Biochemist: An aspartate sits beside a lysine in a glycine-flanked loop at this site on KhpA, an RNA-binding protein from an unclassified Armatimonadota bacterium.

The target sequence is MSLNPLVETLFRLAAQDEDAVSVSDKNDRGTMVYTVNVAPGDVGRVIGKDGRVVQCIRNVVSAVGAKGGSRTVVKVAARD

The starting antibody Fv is VH: QVQLQQSGPELVRPGASVKMSCKASGYTFTYYNMHWVKQRPGQALEWIGMIYPEVGYTTLNQKFRGKATLNVDKSSNTAYMQLSSLTSEDSAVYYCARLPSYPSYWGQGTTLTVSS VL: DIQMTQSPASLSASVGETVTITCRASENIGDDLTWYQQKQGKSPQLLVYNADNLAEGVPSRFSGSGSGTQFSLKINSLQPEDFGGYFCQHSGLDSSTFGGGTKLEVK

Here is the predicted structure of the unmutated complex.
């Protein structure tokens, strides 16, 4: 089961430019990998002080994934 | 069991560059900022900057722009700092640290001596 | 940028005394203030995070307090191992600042 809508919602809430948020997903040997792009000006915002924002997002996604029996990884994509 | 292992002491000439490393273990390296801190003997800690390893997002103290360059190698869980155009004022102990998150972790420090 | 003013710069005290170290921020930082201990020749060790939360393994004789612009670290009944350096720190989204430090010496 894809948690793409959840991941997208959480990053849109953290970002200033919600329309630039995109999420792709991939099943990598039983682990659901979500790759998130945000506007360049939002990178620091979605990471947060000392990674606190992105780590909170990861914790929520991980808990939901575990409930559904899947491991999850959330990645912020390398910038263009 | 979180560990930040820094590279050994460096003795270099003025005008040279040096690159020091900080190898992380016991946690997911890409999930947390890595900070670099300078401390001259008997003096206060001075924040150099930080890097978020997953994307390479870097923020530097204005004082160190042009002096310090931060990088990471995600495959080896290692952060790097390069200092350029070295002078005697750069002689110090340099720490890498996962800050100020609870819990926080510090490397053991790398001593840099700039001497003719 | 936020400035952190730490006082006193040095302090002499005897085992068993109670001491207080202060940090003042140049603007309101809420509770975003961290305290470290640093023994000579060693890396800093976390004592207190978020102004008043004691880190795991830190003796209960240490306590932090304050919010906004005024913060204190209190050490009750000093022990021999408590002598050394103490630093406060504030981190913002894009920066970090340390206080000037306090050297706590045995009298």
């Amino acid at each position: 089961m894809s948690l793409n809508p959840l991941v997208e919602t959480l990053f849109r809430l953290a970002a200033q430019d919600e329309d630039a948020v995109s999420v792709s997903d991939k099943n990598d040997r039983g682990t659901m990998v979500y790759t998130v792009n945000v506007a360049p000006g939002d990178v620091g915002r979605v990471i947060g002080k000392d990674g606190r924002v992105v780590q909170c997002i990861r914790n929520v996604v991980s808990a939901v994934g575990a409930k559904g029996g899947s491991r999850t990884v959330v990645k912020v994509a390398a910038r263009d | 069991q979180v560990q930040l292992q820094q590279s050994g002491p460096e003795l270099v000439r003025p005008g040279a560059s040096v690159k020091m490393s900080c190898k992380a273990s016991g946690y997911t390296f890409t999930y947390y900022n890595m900070h670099w801190v300078k401390q001259r003997p008997g003096q206060a800690l001075e924040w150099i900057g930080m890097i978020y390893p997953e994307v390479g997002y870097t923020t530097l103290n204005q004082k160190f722009r042009g002096k310090a360059t931060l990088n990471v190698d995600k495959s080896s869980n290692t952060a790097y700092m390069q200092l350029s155009s070295l002078t005697s004022e750069d002689s110090a102990v340099y720490y890498c640290a996962r800050l100020p998150s609870y819990p926080s972790y510090w490397g053991q420090g790398t001593t840099l001596t700039v001497s003719s | 940028d936020i400035q952190m003013t730490q006082s006193p710069a040095s302090l002499s005290a005897s085992v068993g005394e109670t001491v207080t170290i202060t940090c003042r921020a140049s603007e309101n930082i809420g509770d975003d203030l961290t305290w470290y201990q640093q023994k000579q020749g060693k890396s800093p060790q976390l004592l207190v995070y978020n102004a008043d939360n004691l880190a795991e393994g830190v003796p209960s004789r240490f306590s932090g307090s304050g919010s906004g612009t005024q913060f204190s670290l209190k050490i009750n009944s000093l022990q021999p191992e408590d002598f050394g350096g103490y630093f406060c720190q504030h981190s913002g989204l894009d920066s970090s600042t340390f206080g000037g430090g306090t050297k706590l010496e045995v009298k």

Structural biologist: That is D50, numbering each chain sequentially. Binder residues carry VH or VL here, and the rest are the target's. All structures, and all judgments of whether binding rises, falls or holds, are computed rather than measured.

Biochemist: Does VH Y57G + VL L93F help or harm binding?

Structural biologist: It is predicted to harm it. VH Y57 in CDR-H2 lies against V43, G44 and I47, and VL L93 in CDR-L3 against G44 and G48. The variant has no reliable pose, so lost ring packing and added bulk are both possible causes.

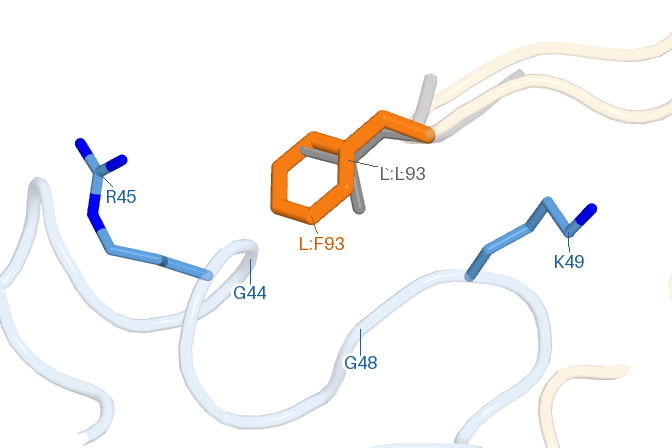
VL L93F near target G44, R45, G48 and K49, overlaid on the earlier pose, with the old side chain gray, the new orange and the target blue. Each close-up shows one of several predicted models, with close polar atoms joined by dashes; the text goes by what most predictions agree on, which may be fewer bonds.

Biochemist: Is VH Y52H likely to hurt the interaction?

Structural biologist: Yes, by prediction. This CDR-H2 tyrosine packs against I47 and V54 and hydrogen-bonds to R58. With histidine, the complex cannot be placed confidently. A smaller, more polar ring probably suits that hydrophobic patch less well.

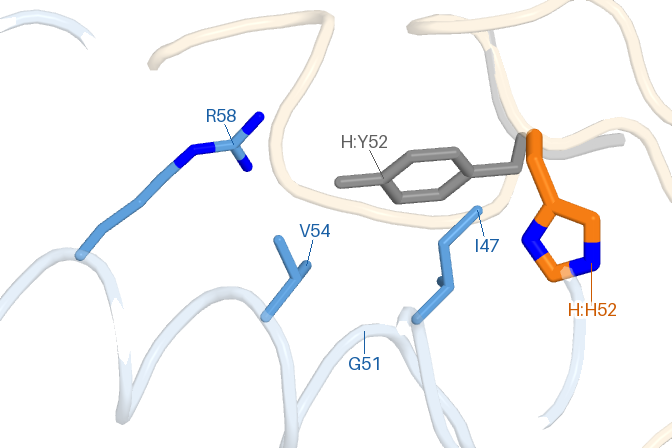
VH Y52H near target I47, G51, V54 and R58.

Biochemist: How does VH N33Y bind compared with the parent sequence?

Structural biologist: Much more tightly, in the model. The CDR-H1 asparagine only grazes I47, G48, D50 and G51, whereas tyrosine rests against I47 and D50, plausibly burying more nonpolar surface. This design becomes the parent sequence.

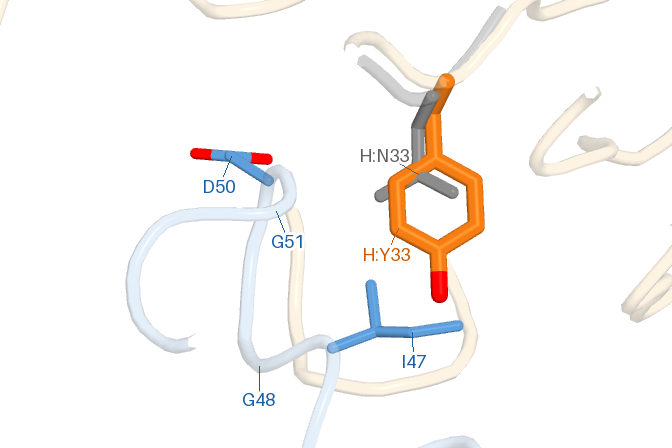
VH N33Y near target I47, G48, D50 and G51.

Biochemist: What follows from VH P100E + Y102G?

Structural biologist: Improvement, as predicted, and both CDR-H3 mutations carry forward. Glutamate lies against D50 as proline does, position 102 has no stable contact either way, and VL D32 loses some packing against K49. These contacts don't explain the gain, especially with two acids side by side.

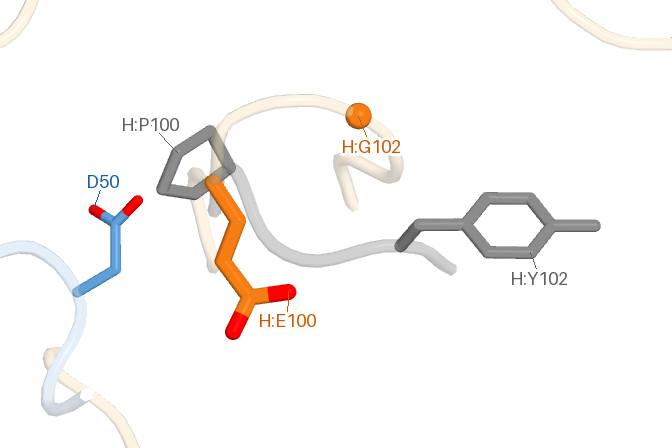
VH P100E + Y102G with target D50.

Biochemist: Does VH Y33T bind more tightly than the new parent sequence?

Structural biologist: No, far less tightly, by prediction. Threonine gains a backbone hydrogen bond with D50 but gives up the packing on I47, and VH S101 loses its own backbone bond with D50. The short side chain apparently cannot replace the ring.

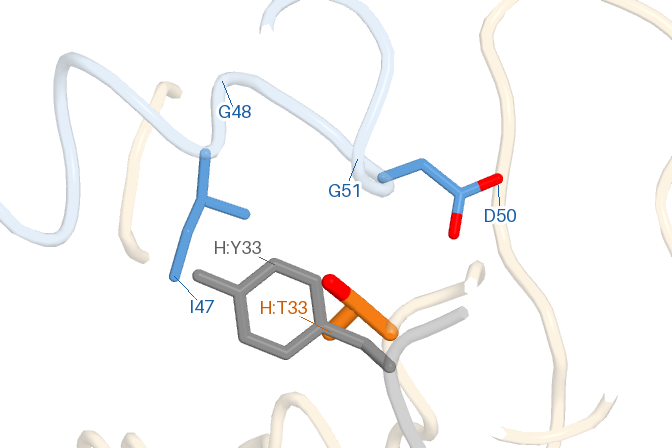
VH Y33T near target I47, G48, D50 and G51.

Biochemist: Does VH Y52R help or harm?

Structural biologist: It harms predicted binding badly. The tyrosine covers I47, and the arginine variant finds no dependable pose. A positive charge is probably unwelcome on a hydrophobic patch near R58.

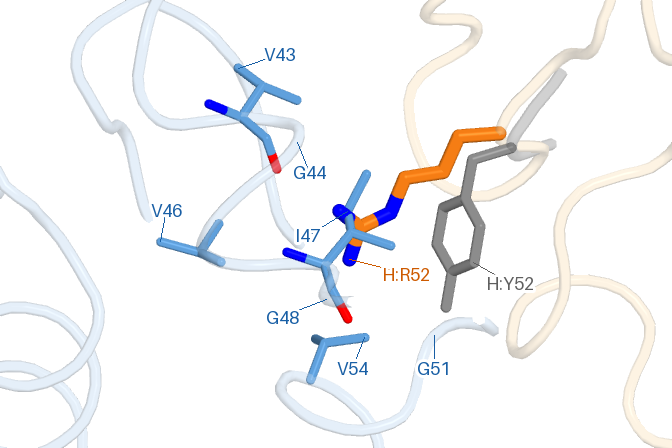
VH Y52R overlaid on the earlier pose, near target V43, G44, I47 and V54.

Biochemist: Is VH Y52F + L99G likely to hurt?

Structural biologist: Yes, it is expected to. Phenylalanine keeps the I47 contact and adds V54. CDR-H3 position 99 just brushes D50 before and after, but VH E100 stops packing there. The missing hydroxyl or a looser loop could be responsible.

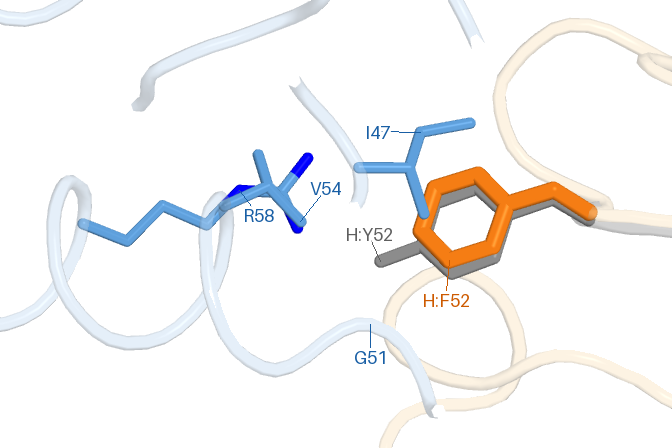
VH Y52F near target I47, G51, V54 and R58.

Biochemist: How does VH S101Q compare with the parent sequence?

Structural biologist: It binds more weakly in the model. This CDR-H3 serine makes a backbone hydrogen bond with D50 and a hydrogen bond to R52. Glutamine keeps the first and lies against R52, now bonding to it through backbone. A short hydroxyl side chain may fit better.

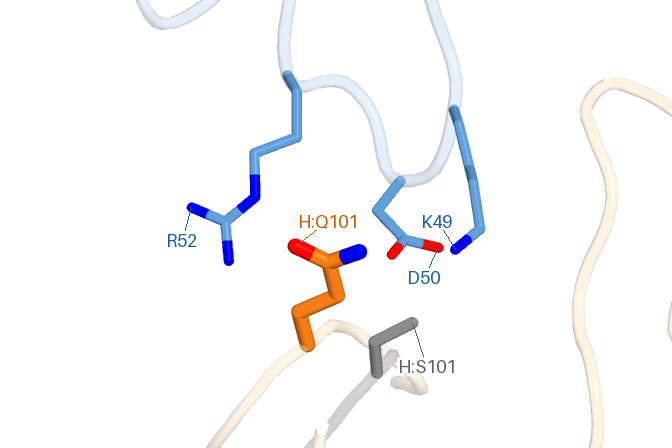
VH S101Q near target K49, D50 and R52.

Biochemist: A verdict on VH S101P + VL D94I?

Structural biologist: Decline, and a steep one, as computed. No trustworthy pose emerges. Proline has neither a hydroxyl nor a backbone NH, which could disrupt the bonds with D50 and R52. VL D94 in CDR-L3 only skims G44, but its mutation may contribute too.

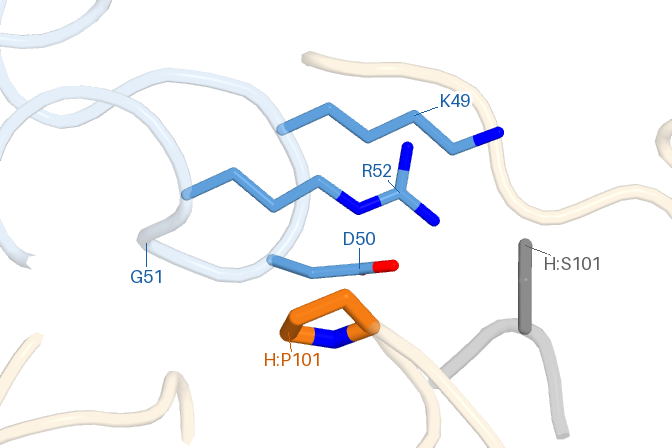
VH S101P overlaid on the earlier pose, near target K49, D50, G51 and R52.

Biochemist: Does VH Y32H + S101T bind more tightly than the parent sequence?

Structural biologist: Yes, it is predicted to, and both mutations are kept. Threonine preserves serine's bonds with D50 and R52, while CDR-H1 position 32 goes from grazing Q55 to no lasting contact. Threonine's branch might steady the loop, but the contacts single out neither mutation.

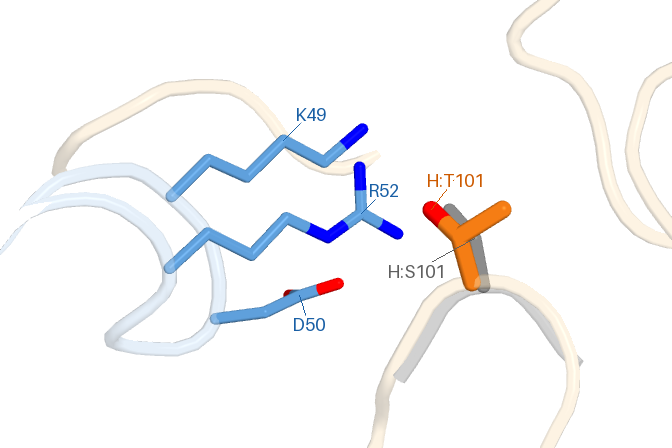
VH S101T near target K49, D50 and R52.

Biochemist: Does VH Y33L + E100Y help or harm?

Structural biologist: It does great harm, by prediction. Position 33 shifts from I47 to D50, position 100 stays against D50, and VH Y31 picks up Q55. Losing the I47 contact echoes VH Y33T, though the second mutation may share the blame.

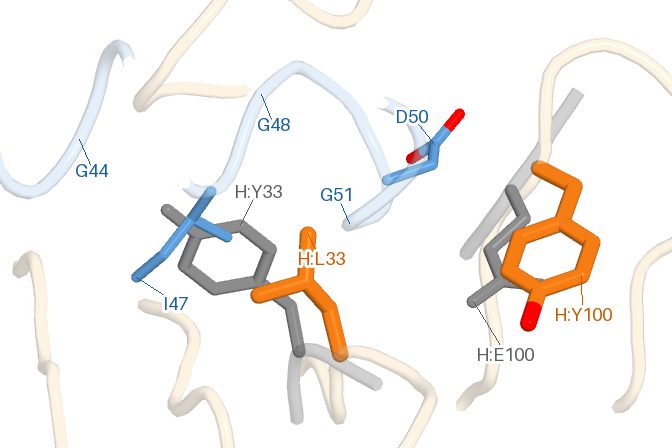
VH Y33L + E100Y near target G44, I47, G48, D50 and G51.

Biochemist: Is VH Y31Q + Y52V likely to hurt?

Structural biologist: Yes, severely, in the prediction. This removes the CDR-H1 ring lying against R58 and the CDR-H2 ring on I47, and the pose becomes uncertain. Aromatic faces suit both arginine and isoleucine, so either loss could matter.

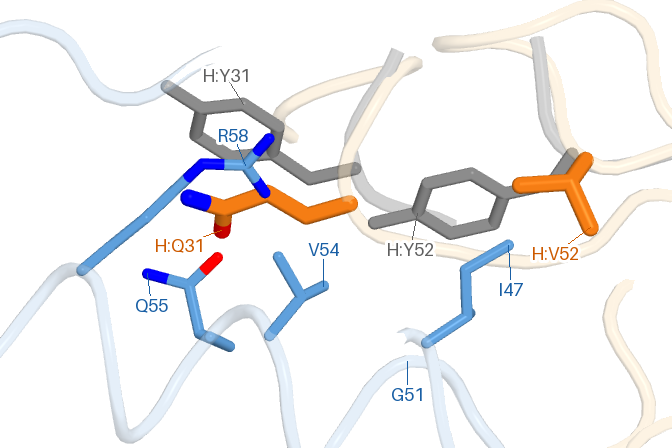
VH Y31Q + Y52V overlaid on the earlier pose, near target I47, V54, Q55 and R58.

Biochemist: How does VH E100F + VL L93Q compare with the parent sequence?

Structural biologist: Its modelled binding is weaker. Phenylalanine still meets D50, and VH E54 gains packing on V76. But VL L93 sits snugly on G44 and G48, whereas glutamine only brushes them, R45 and K49. That looser fit is a plausible cause, though it isn't isolated.

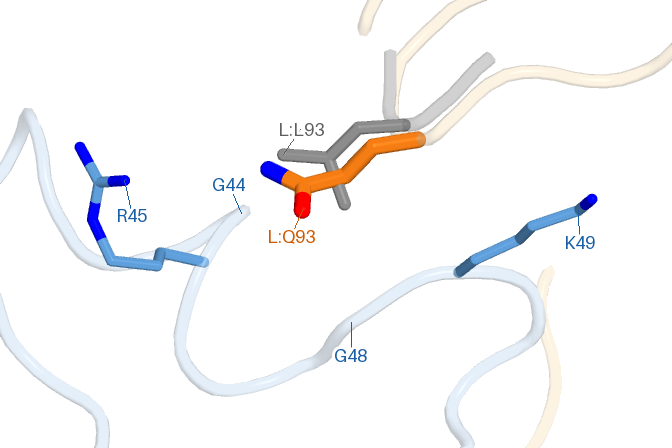
VL L93Q near target G44, R45, G48 and K49.

Biochemist: VH Y31N + VL D32G?

Structural biologist: Decline, predicted to be large. Asparagine trades the ring's packing on R58 for glancing contact with D50, Q55 and R58. Glycine removes the CDR-L1 salt bridge to K49, and VL L93 slips off G44. Two basic residues lose their partners at once, which probably explains it.

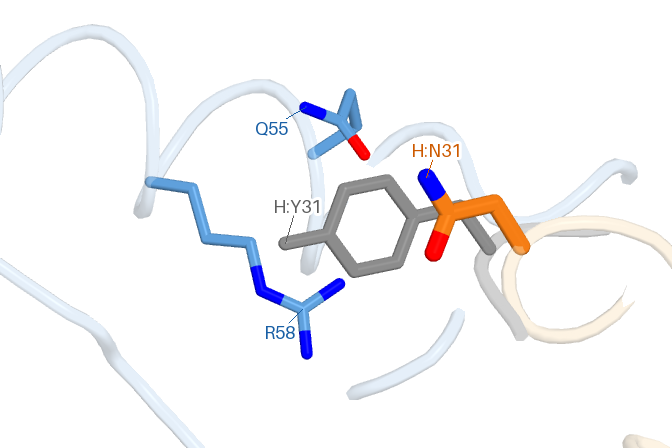
VH Y31N near target Q55 and R58.

Biochemist: Does VH Y52T + T101L bind more tightly than the parent sequence?

Structural biologist: No, the prediction is far weaker binding, without a credible pose. The pair removes the ring on I47 and the hydroxyl at the position bonding with D50 and R52. Either could be costly.

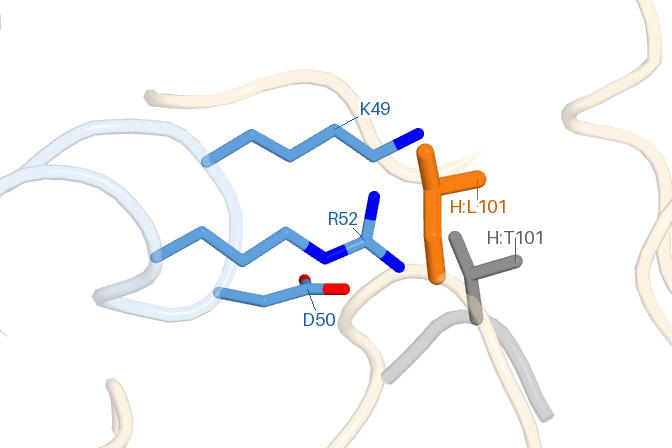
VH T101L overlaid on the earlier pose, near target K49, D50 and R52.

Biochemist: Does VH E54K + VL S91D help or harm?

Structural biologist: It harms computed binding greatly, and the pose is unresolved. VH E54 in CDR-H2 forms a salt bridge with R58 and hydrogen-bonds to the V76 backbone, so lysine likely brings repulsion. VL S91 in CDR-L3 makes a backbone hydrogen bond with K49, which aspartate might also disturb.

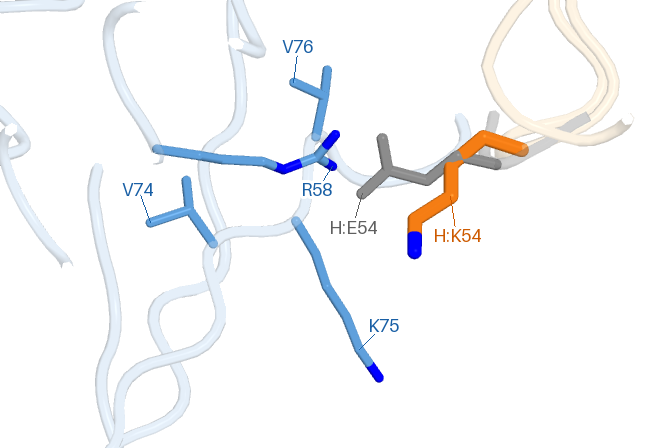
VH E54K near target R58, V74, K75 and V76.

Biochemist: Which design is best overall?

Structural biologist: The one carrying VH Y32H + Y33 + P100E + S101T + Y102G, with that tyrosine supplied by N33Y. It has a confidently modelled interface and far better predicted binding than the start.

Its sequence is VH: QVQLQQSGPELVRPGASVKMSCKASGYTFTYHYMHWVKQRPGQALEWIGMIYPEVGYTTLNQKFRGKATLNVDKSSNTAYMQLSSLTSEDSAVYYCARLETGPSYWGQGTTLTVSS VL: DIQMTQSPASLSASVGETVTITCRASENIGDDLTWYQQKQGKSPQLLVYNADNLAEGVPSRFSGSGSGTQFSLKINSLQPEDFGGYFCQHSGLDSSTFGGGTKLEVK

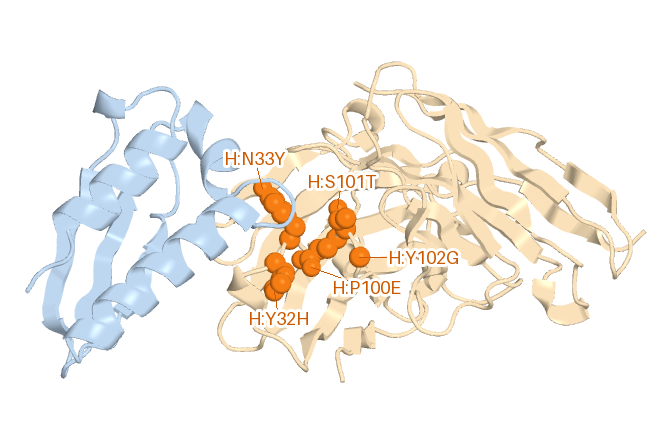
The final complex, with the target pale blue, the binder pale orange and side chains that differ from the start as orange spheres.

Biochemist: What does this target want from a binder?

Structural biologist: The predictions favor tyrosines around I47, most clearly at VH 33 and 52, with VH Y57 also covering V43 and G44. R58 is met by the ring of VH Y31 and the acid of VH E54, and V76 by VH V55. Along the target loop, they favor VL L93 over the glycines, VL D32 and S91 at K49, VH E100 against D50, and a small hydroxyl residue at VH 101 for D50 and R52. Several of these preferences rest only on paired mutations or modelled contacts. The predictions argue against shrinking the tyrosines, placing positive charge near R58, removing the salt bridges, or putting a long side chain or proline at VH 101.